# Designing a minibinder against a curlin-associated protein

The target is a curlin-associated protein from Pseudomonadota.

Target sequence: MKKFLLASAALTALIAASATGATAGNSASVYQKGWNNTGVYTQNGNANRGAIDTKGNANYSKAVQSGQWNYLYQQQLGNRNSALTDQYGKGNYAVTGQEGRNNSSATYQTGRNNTAGTAQIGSNHKATTDQWGSNNTAATIQVGNGQKANTVQTGHGNTSVVIQGGY

Starting binder sequence: DLVEDLFRAVKQFLSILRYLRKKKGSEKSIKNLIKSLKNAVKEFLEDNGGSDYFEELDKEFKEFEKELEE

In silico complex, binder last:
Amino acid sequence: MKKFLLASAALTALIAASATGATAGNSASVYQKGWNNTGVYTQNGNANRGAIDTKGNANYSKAVQSGQWNYLYQQQLGNRNSALTDQYGKGNYAVTGQEGRNNSSATYQTGRNNTAGTAQIGSNHKATTDQWGSNNTAATIQVGNGQKANTVQTGHGNTSVVIQGGY
Amino acid sequence: DLVEDLFRAVKQFLSILRYLRKKKGSEKSIKNLIKSLKNAVKEFLEDNGGSDYFEELDKEFKEFEKELEE
Repeated sequence: MKKFLLASAALTALIAASATGATAGNSASVYQKGWNNTGVYTQNGNANRGAIDTKGNANYSKAVQSGQWNYLYQQQLGNRNSALTDQYGKGNYAVTGQEGRNNSSATYQTGRNNTAGTAQIGSNHKATTDQWGSNNTAATIQVGNGQKANTVQTGHGNTSVVIQGGY
Repeated sequence: DLVEDLFRAVKQFLSILRYLRKKKGSEKSIKNLIKSLKNAVKEFLEDNGGSDYFEELDKEFKEFEKELEE
């Protein structure tokens, strides 16, 4: 059985960088296996950490962190998956996992201590998560084919869970 | 199988959250997320014949909830 998110070398590197307790620079890891995968990772600020782990073909992954202590992890397994995470502020956490084909995910976090998780298994899923404020949490889980979700949170302490399954 | 795929997605999502949470200590919003996620997953799995899958996931939820009380 494939270990979707736990055995990745990129995730291990992200955990190790966090364990050093570094308060100075940024740290990013990009691991790509396969053909024609594109990964773009930009960090502006201090103590931002993240990893992109792509296996497969023609996947696109983009990560942008602006500020301090932001963490992200994007994992793609399959083909023609697209993932974008854009964090602005302090202490925001974002994880994205895509397994399959033609899945699209975009996560935008602005503010402090927001948490977002997106998991897409199957094909043709689309998820957008947009958090603005503090301590907002969102989870989006899509399985099957063609599930679409759009989550918008503004304010403090909001919680959202979206679970979709179907063909 | 939708039930099997959902089971795998939730299990992996929880595992990632537990790793990331241990590195930084903001707890209240994660407690709310875990409570809401548990309820939604339970309803989905029970409605789709996956009660046995939820029993397995409930062990993961309980373990994480215990960690959040620390």

Every structure and outcome here is a computed prediction, and none has been tested by experiment.

## The helices against the target's strands

In the binder's first helix, I16 rests against the target's L5, Y73 and V95. Does I16L undermine what the starting design already does well? No, it builds on it, with a large predicted gain. L16 touches the target's Y73, Q75 and V95, while the binder's F13 gives up V95 and reaches I141. Leucine branches farther from the backbone, which may seat the helix better. This variant becomes the parent sequence, the best design so far, on which new edits are made.

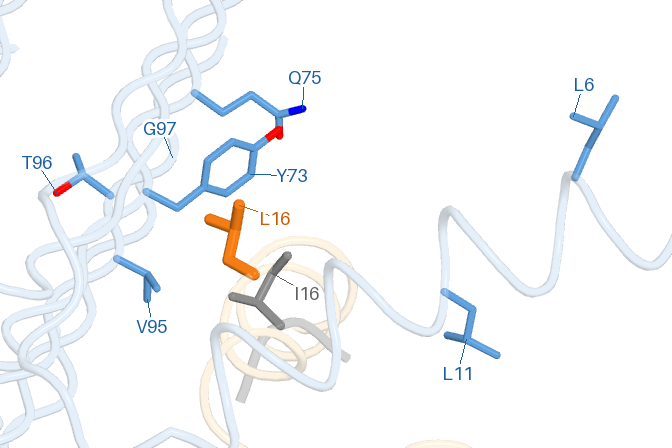
I16L near the target's Y73, Q75 and V95, with the old side chain gray, the new one orange and target residues blue. Here and below, any dashes link polar atoms that lie close in one sampled model; the text goes by what most predictions agree on, which may be fewer bonds.

In the second helix, the binder's L37 meets the target's V161. Would you expect L37I to make a better or a worse binder? A far worse one, by prediction. I37 touches the target's A139 instead, and the binder's Q12 loses a hydrogen bond to the target's Q75. Branching next to the backbone may disturb how the helices sit. The parent sequence stays.

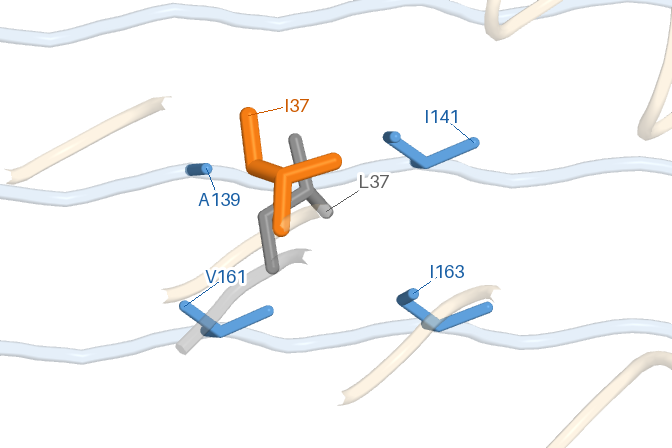
L37I with the target's A139, I141, V161 and I163.

The binder's N32, on the same helix, has no lasting hold on the target. Rank N32K against the parent sequence: which binds more strongly? The parent sequence is predicted to. K32 hydrogen-bonds to the backbone of the target's G157, but the binder's Y19 leaves the target's Y73. An exposed bond from a flexible lysine probably earns little.

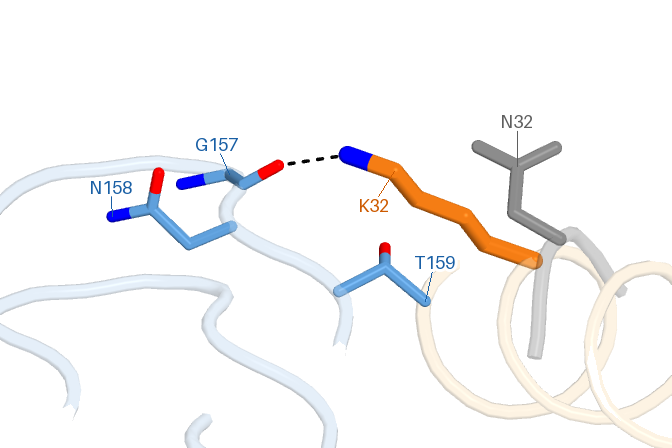
N32K beside the target's G157, N158 and T159.

The binder's S26 has no regular partner, S29 grazes the target's N135 and T137, and L37 meets V161. Is the binder worse after S26V+S29N+L37I? Yes, it is predicted to bind worse. On the target, V26 reaches Y93, N29 bonds to the backbone of N113, and I37 touches A139 and V161. The loss is smaller than with L37I alone, so one or both companion edits may soften it. None is carried forward.

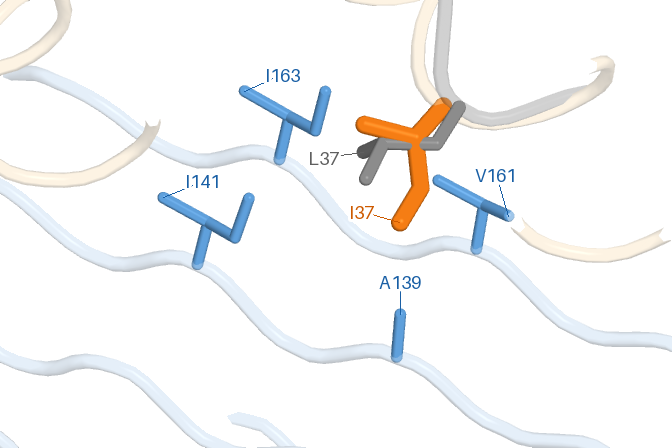
L37I, one edit of this step, among the target's A139, I141, V161 and I163.

## The central face and its borders

The binder's F13 covers the target's G117, A119, A139 and I141. Its K23 touches Y93 and bonds to the backbone of G91, while its S36 brushes T159 and V161. Does F13R+K23Q+S36Y undermine the parent sequence? Yes, the predicted loss is large, and the binder can no longer be placed reliably. Putting arginine's charge on a nonpolar patch is a plausible cause, though this step cannot separate the edits.

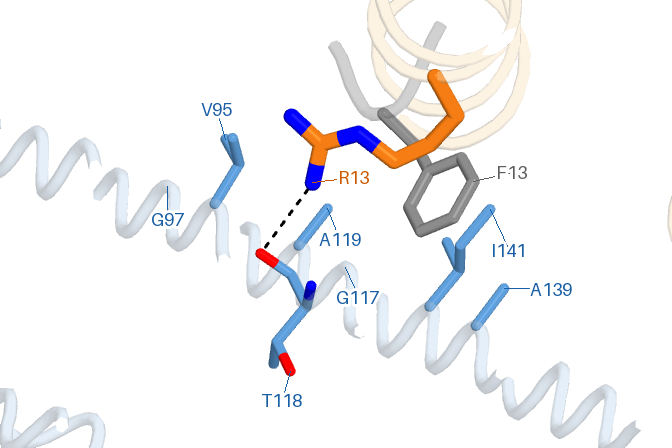
F13R with the target's G117, A119, A139 and I141.

The binder's D1 makes a backbone hydrogen bond to the target's Y167, L20 leans on Y93, and L33 lies across T137, A138 and A139. Does D1I+L20F+L33N give a better or a worse binder? A much worse one is predicted, with its position on the target uncertain. The shorter, polar N33 may cover its patch poorly, but either other edit could contribute.

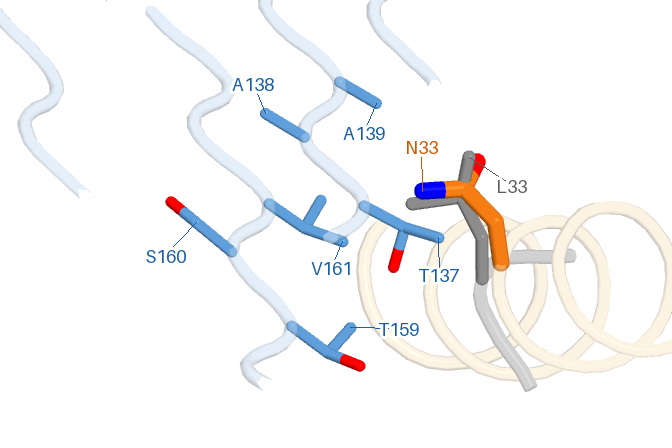
L33N near the target's T137, A138 and A139.

Return to the binder's loop residue K23, which holds the target's G91 and Y93. Between K23I and the parent sequence, which should bind more strongly? The prediction favors the parent sequence. I23 touches the target's S18 and Y71 instead. Isoleucine has no side-chain donor for the G91 backbone, which may explain the loss.

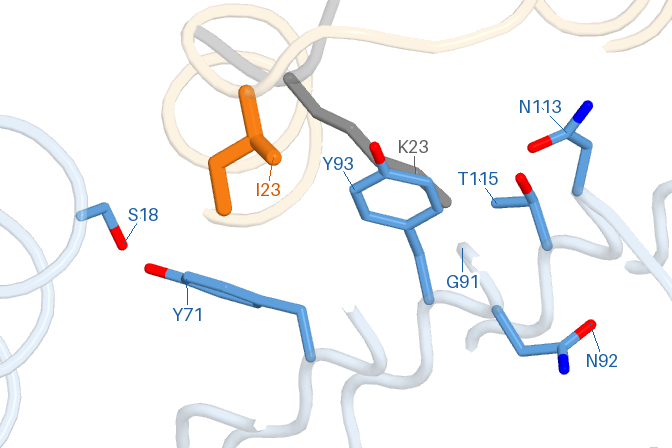
K23I with the target's S18, Y71, G91 and Y93.

In the first helix, the binder's V10 only skims the target's I141. Is the binder worse after V10F? Yes, it is predicted to bind far worse. F10 gets no better hold on I141, and the bond from the binder's Q12 to the target's Q75 disappears. The ring may crowd the binder's own helices, though the contacts do not establish that.

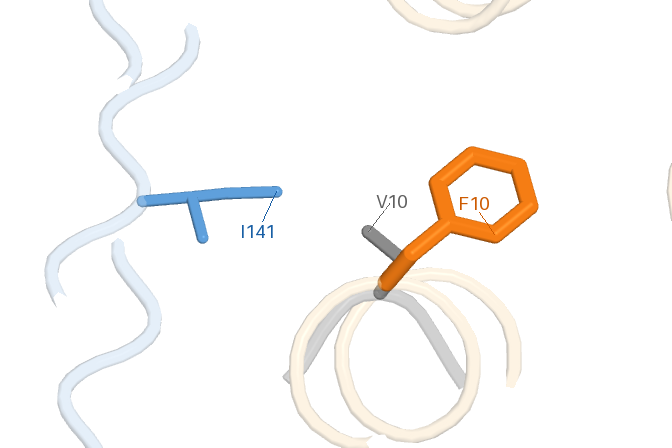
V10F next to the target's I141.

The binder's F13 lies over the target's G117, A119, A139 and I141. Does F13Y, which adds only a hydroxyl, undermine that fit? Yes, predicted binding weakens. Y13 keeps the same partners, while the binder's K23 slips off the target's Y93. The hydroxyl probably gives up water without finding a hydrogen bond, consistent with this patch preferring a nonpolar side chain.

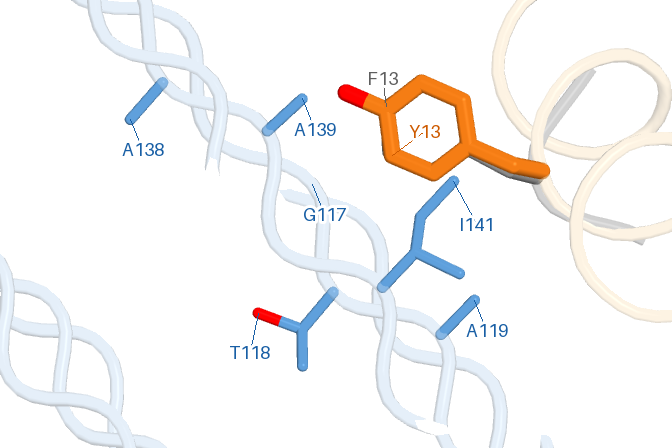
F13Y over the target's G117, A119, A139 and I141.

The binder's V41, in the second helix, touches the target's I163. What is your assessment of V41F, a better binder or a worse one? A worse one, the prediction says. F41 reaches both I141 and I163, but the binder's Q12 loses the target's Q75 and G97, and its K23 loses Y93. The extra bulk may shift the neighboring helix, so the parent sequence still carries only I16L.

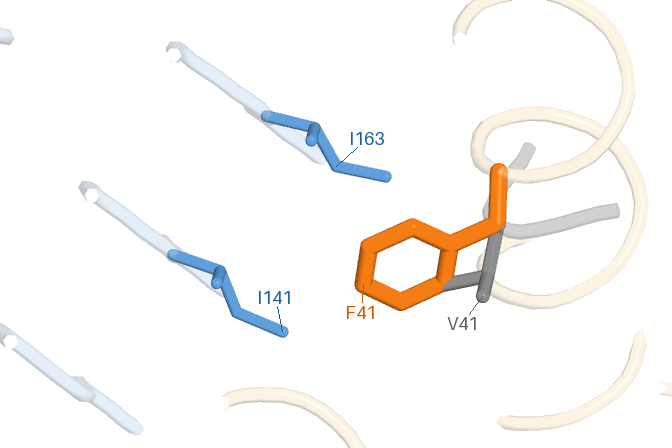
V41F against the target's I141 and I163.

## The connecting loop and the flanks

The binder's Y19 touches the target's Y73 and makes a backbone bond to Y93. Its L20 also meets Y93, and its L33 spans T137 to A139. Rank Y19H+L20E+L33M against the parent sequence: which binds more strongly? The variant appears stronger in the prediction. H19 keeps the target's Y73 and hydrogen-bonds to Y71, E20 forms a salt bridge with R49 and touches Y71, and M33 covers T115, T137 and A139. Matched polar partners and a flexible nonpolar chain could each help, and no edit can claim the credit alone. All three enter the parent sequence.

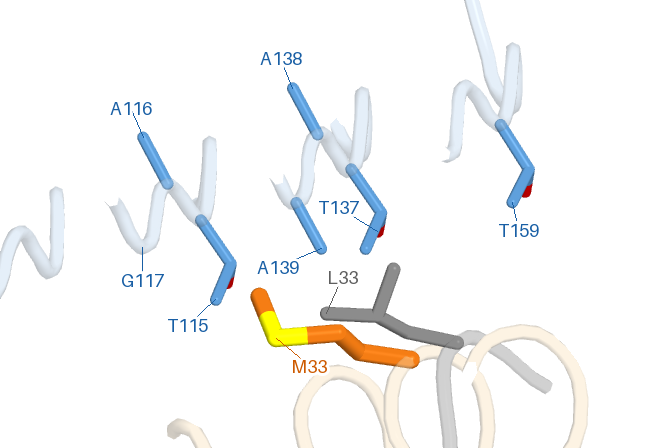
L33M with the target's T115, T137 and A139.

The binder's D1 now only brushes the target's Y167, K24 has no consistent partner, and F44 lies against I163 and G165. Is the binder worse after D1L+K24R+F44P? Yes, weaker binding is predicted. L1 and P44 make no lasting contact, R24 brings a positive charge against the target's R49, and the binder's L6 and A40 both lose the target's I163. Charge repulsion, the missing ring and a helix distorted by proline are all possible causes.

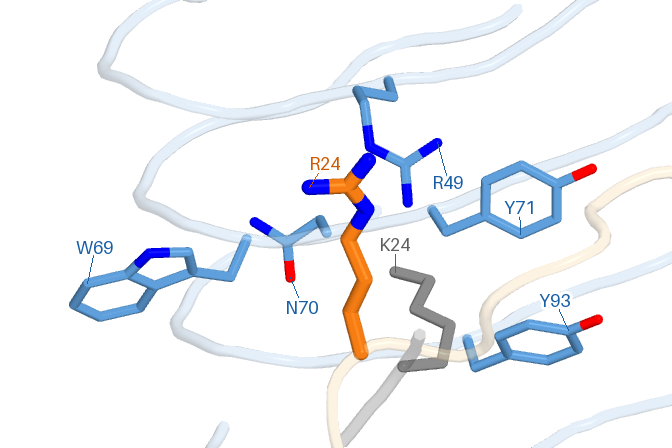
K24R near the target's R49, Y71 and Y93.

The binder's L17, late in the first helix, touches the target's Y93 and V95 and bonds to Y93 through its backbone. Does L17F undermine this arrangement? Yes, it is predicted to bind less well. F17 keeps those interactions and adds the target's G117, so the contacts do not explain the decline.

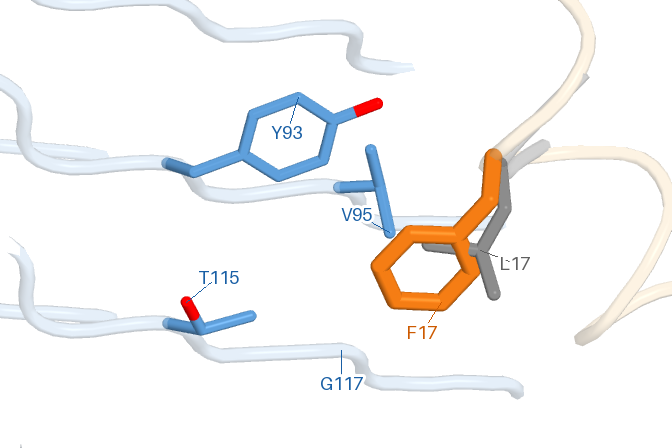
L17F beside the target's Y93, V95 and G117.

The binder's E20 pairs with the target's R49 and rests against Y71. Would reversing its charge with E20R make a better or a worse binder? A worse one is predicted. R20 lies against the target's Y93 with no salt bridge, and the binder's H19 loses its hydrogen bond to Y71. This suggests that an acidic side chain suits the neighborhood of R49.

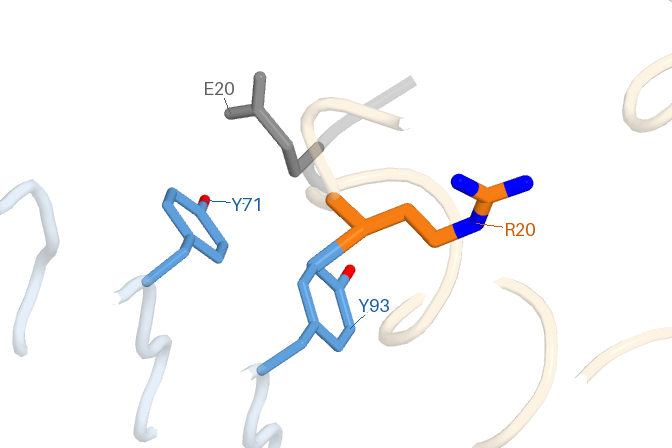
E20R with the target's Y71 and Y93, the old binder laid onto the new pose.

Early in the second helix, the binder's S29 lightly touches the target's T115 and T137. Which ranks as the stronger binder, S29N or the parent sequence? The variant is predicted to be stronger. N29 hydrogen-bonds to the backbone of the target's N113, which the shorter serine probably cannot reach. The same bond appeared alongside S26V and L37I, where any benefit may have been masked. S29N joins the parent sequence.

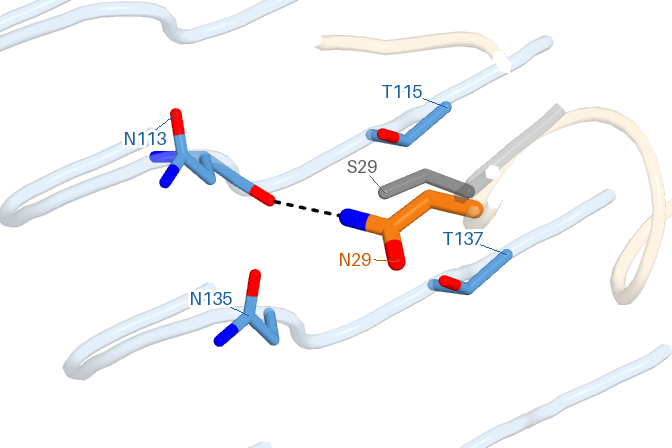
S29N among the target's N113, T115, N135 and T137.

## Along the length of the interface

The binder's L17 meets the target's Y93 and V95, L37 now touches I141 and I163, and D58, in the third helix, has no regular target partner. Is the binder worse after L17F+L37I+D58N? Yes, by a wide predicted margin. F17 keeps its partners and N58 finds none, but I37 shifts to the target's A139 and V161, and the binder's L6, A40 and V41 all lose the target's I163. Both L17F and L37I did harm alone, so both are suspects here.

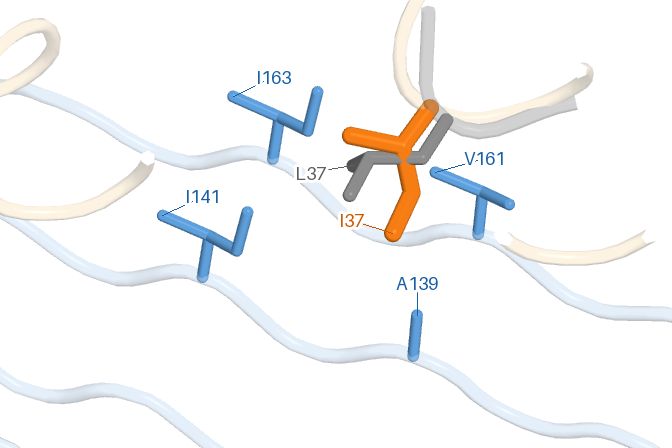
L37I, as modelled in this step, with the target's A139, I141, V161 and I163.

Consider again the binder's E20, which engages the target's R49 and Y71. Does E20P undermine what the parent sequence does well? Yes, predicted binding falls. P20 keeps no steady hold on the target. Proline may also constrain the loop, but it shares with arginine the loss of the salt bridge, which is the simpler explanation.

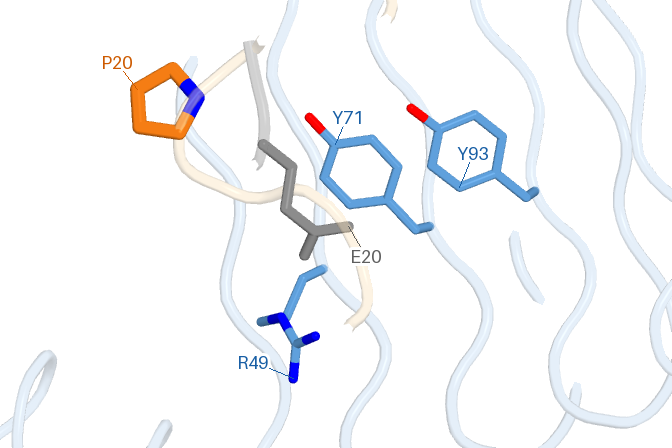
E20P near the target's R49, Y71 and Y93.

Near the binder's N-terminus, L2 nestles against the target's V143, G165, G166 and Y167. Does L2Y turn this into a better or a worse binder? A worse one, as computed. Y2 has the same neighbors, but the binder's D5 loses its hydrogen bond to the target's Y167, and its A40 leaves I163. The larger ring may displace this end of the binder, and the edit is not kept.

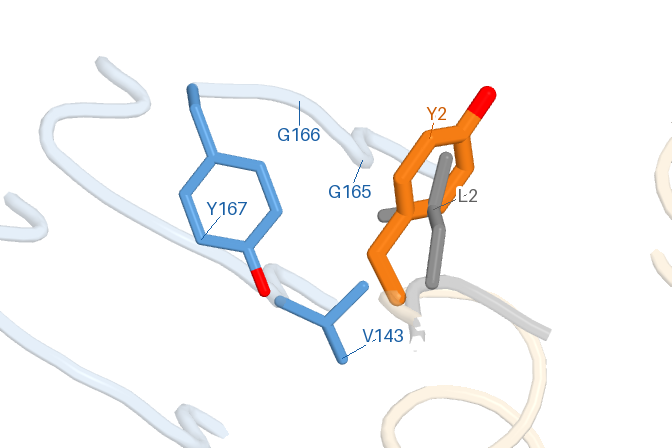
L2Y against the target's V143, G165, G166 and Y167.

## What this target wants from a binder

The best design carries I16L+Y19H+L20E+S29N+L33M and is predicted to bind far better than the starting design, with a confidently modelled interface.

Final binder sequence: DLVEDLFRAVKQFLSLLRHERKKKGSEKNIKNMIKSLKNAVKEFLEDNGGSDYFEELDKEFKEFEKELEE

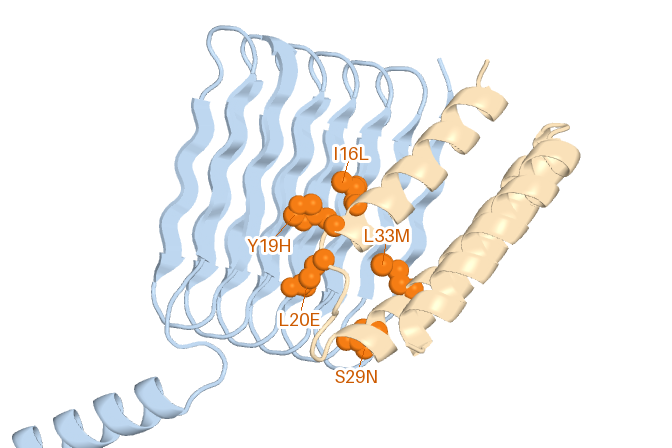
The final complex, with the target pale blue, the binder pale orange and the side chains that differ from the start as orange spheres.

The predictions favor a nonpolar center shaped to the target's strands. The binder's F13 covers the target's G117, A119, A139 and I141, L16 and L17 flank V95, and M33 lies over T115, T137 and A139. The binder's L6, L37, A40, V41 and F44 gather around the target's I163, with L2 beside V143. Shape matters here, since leucine is preferred to isoleucine at both 16 and 37.

At the rim, the predictions favor polar side chains with matching partners: the binder's E20 for the target's R49, N29 for the N113 backbone and H19 for Y71, although H19 and M33 were never tested separately. Lysine is preferred to isoleucine at binder position 23. The binder's R8 and D5 also pair with the target's E99 and Y167, but neither was varied.

The predictions argue against polar groups at binder position 13, removal of the acid at 20, lysine at 32, and aromatic rings in place of the aliphatic side chains at 2, 10, 17 and 41.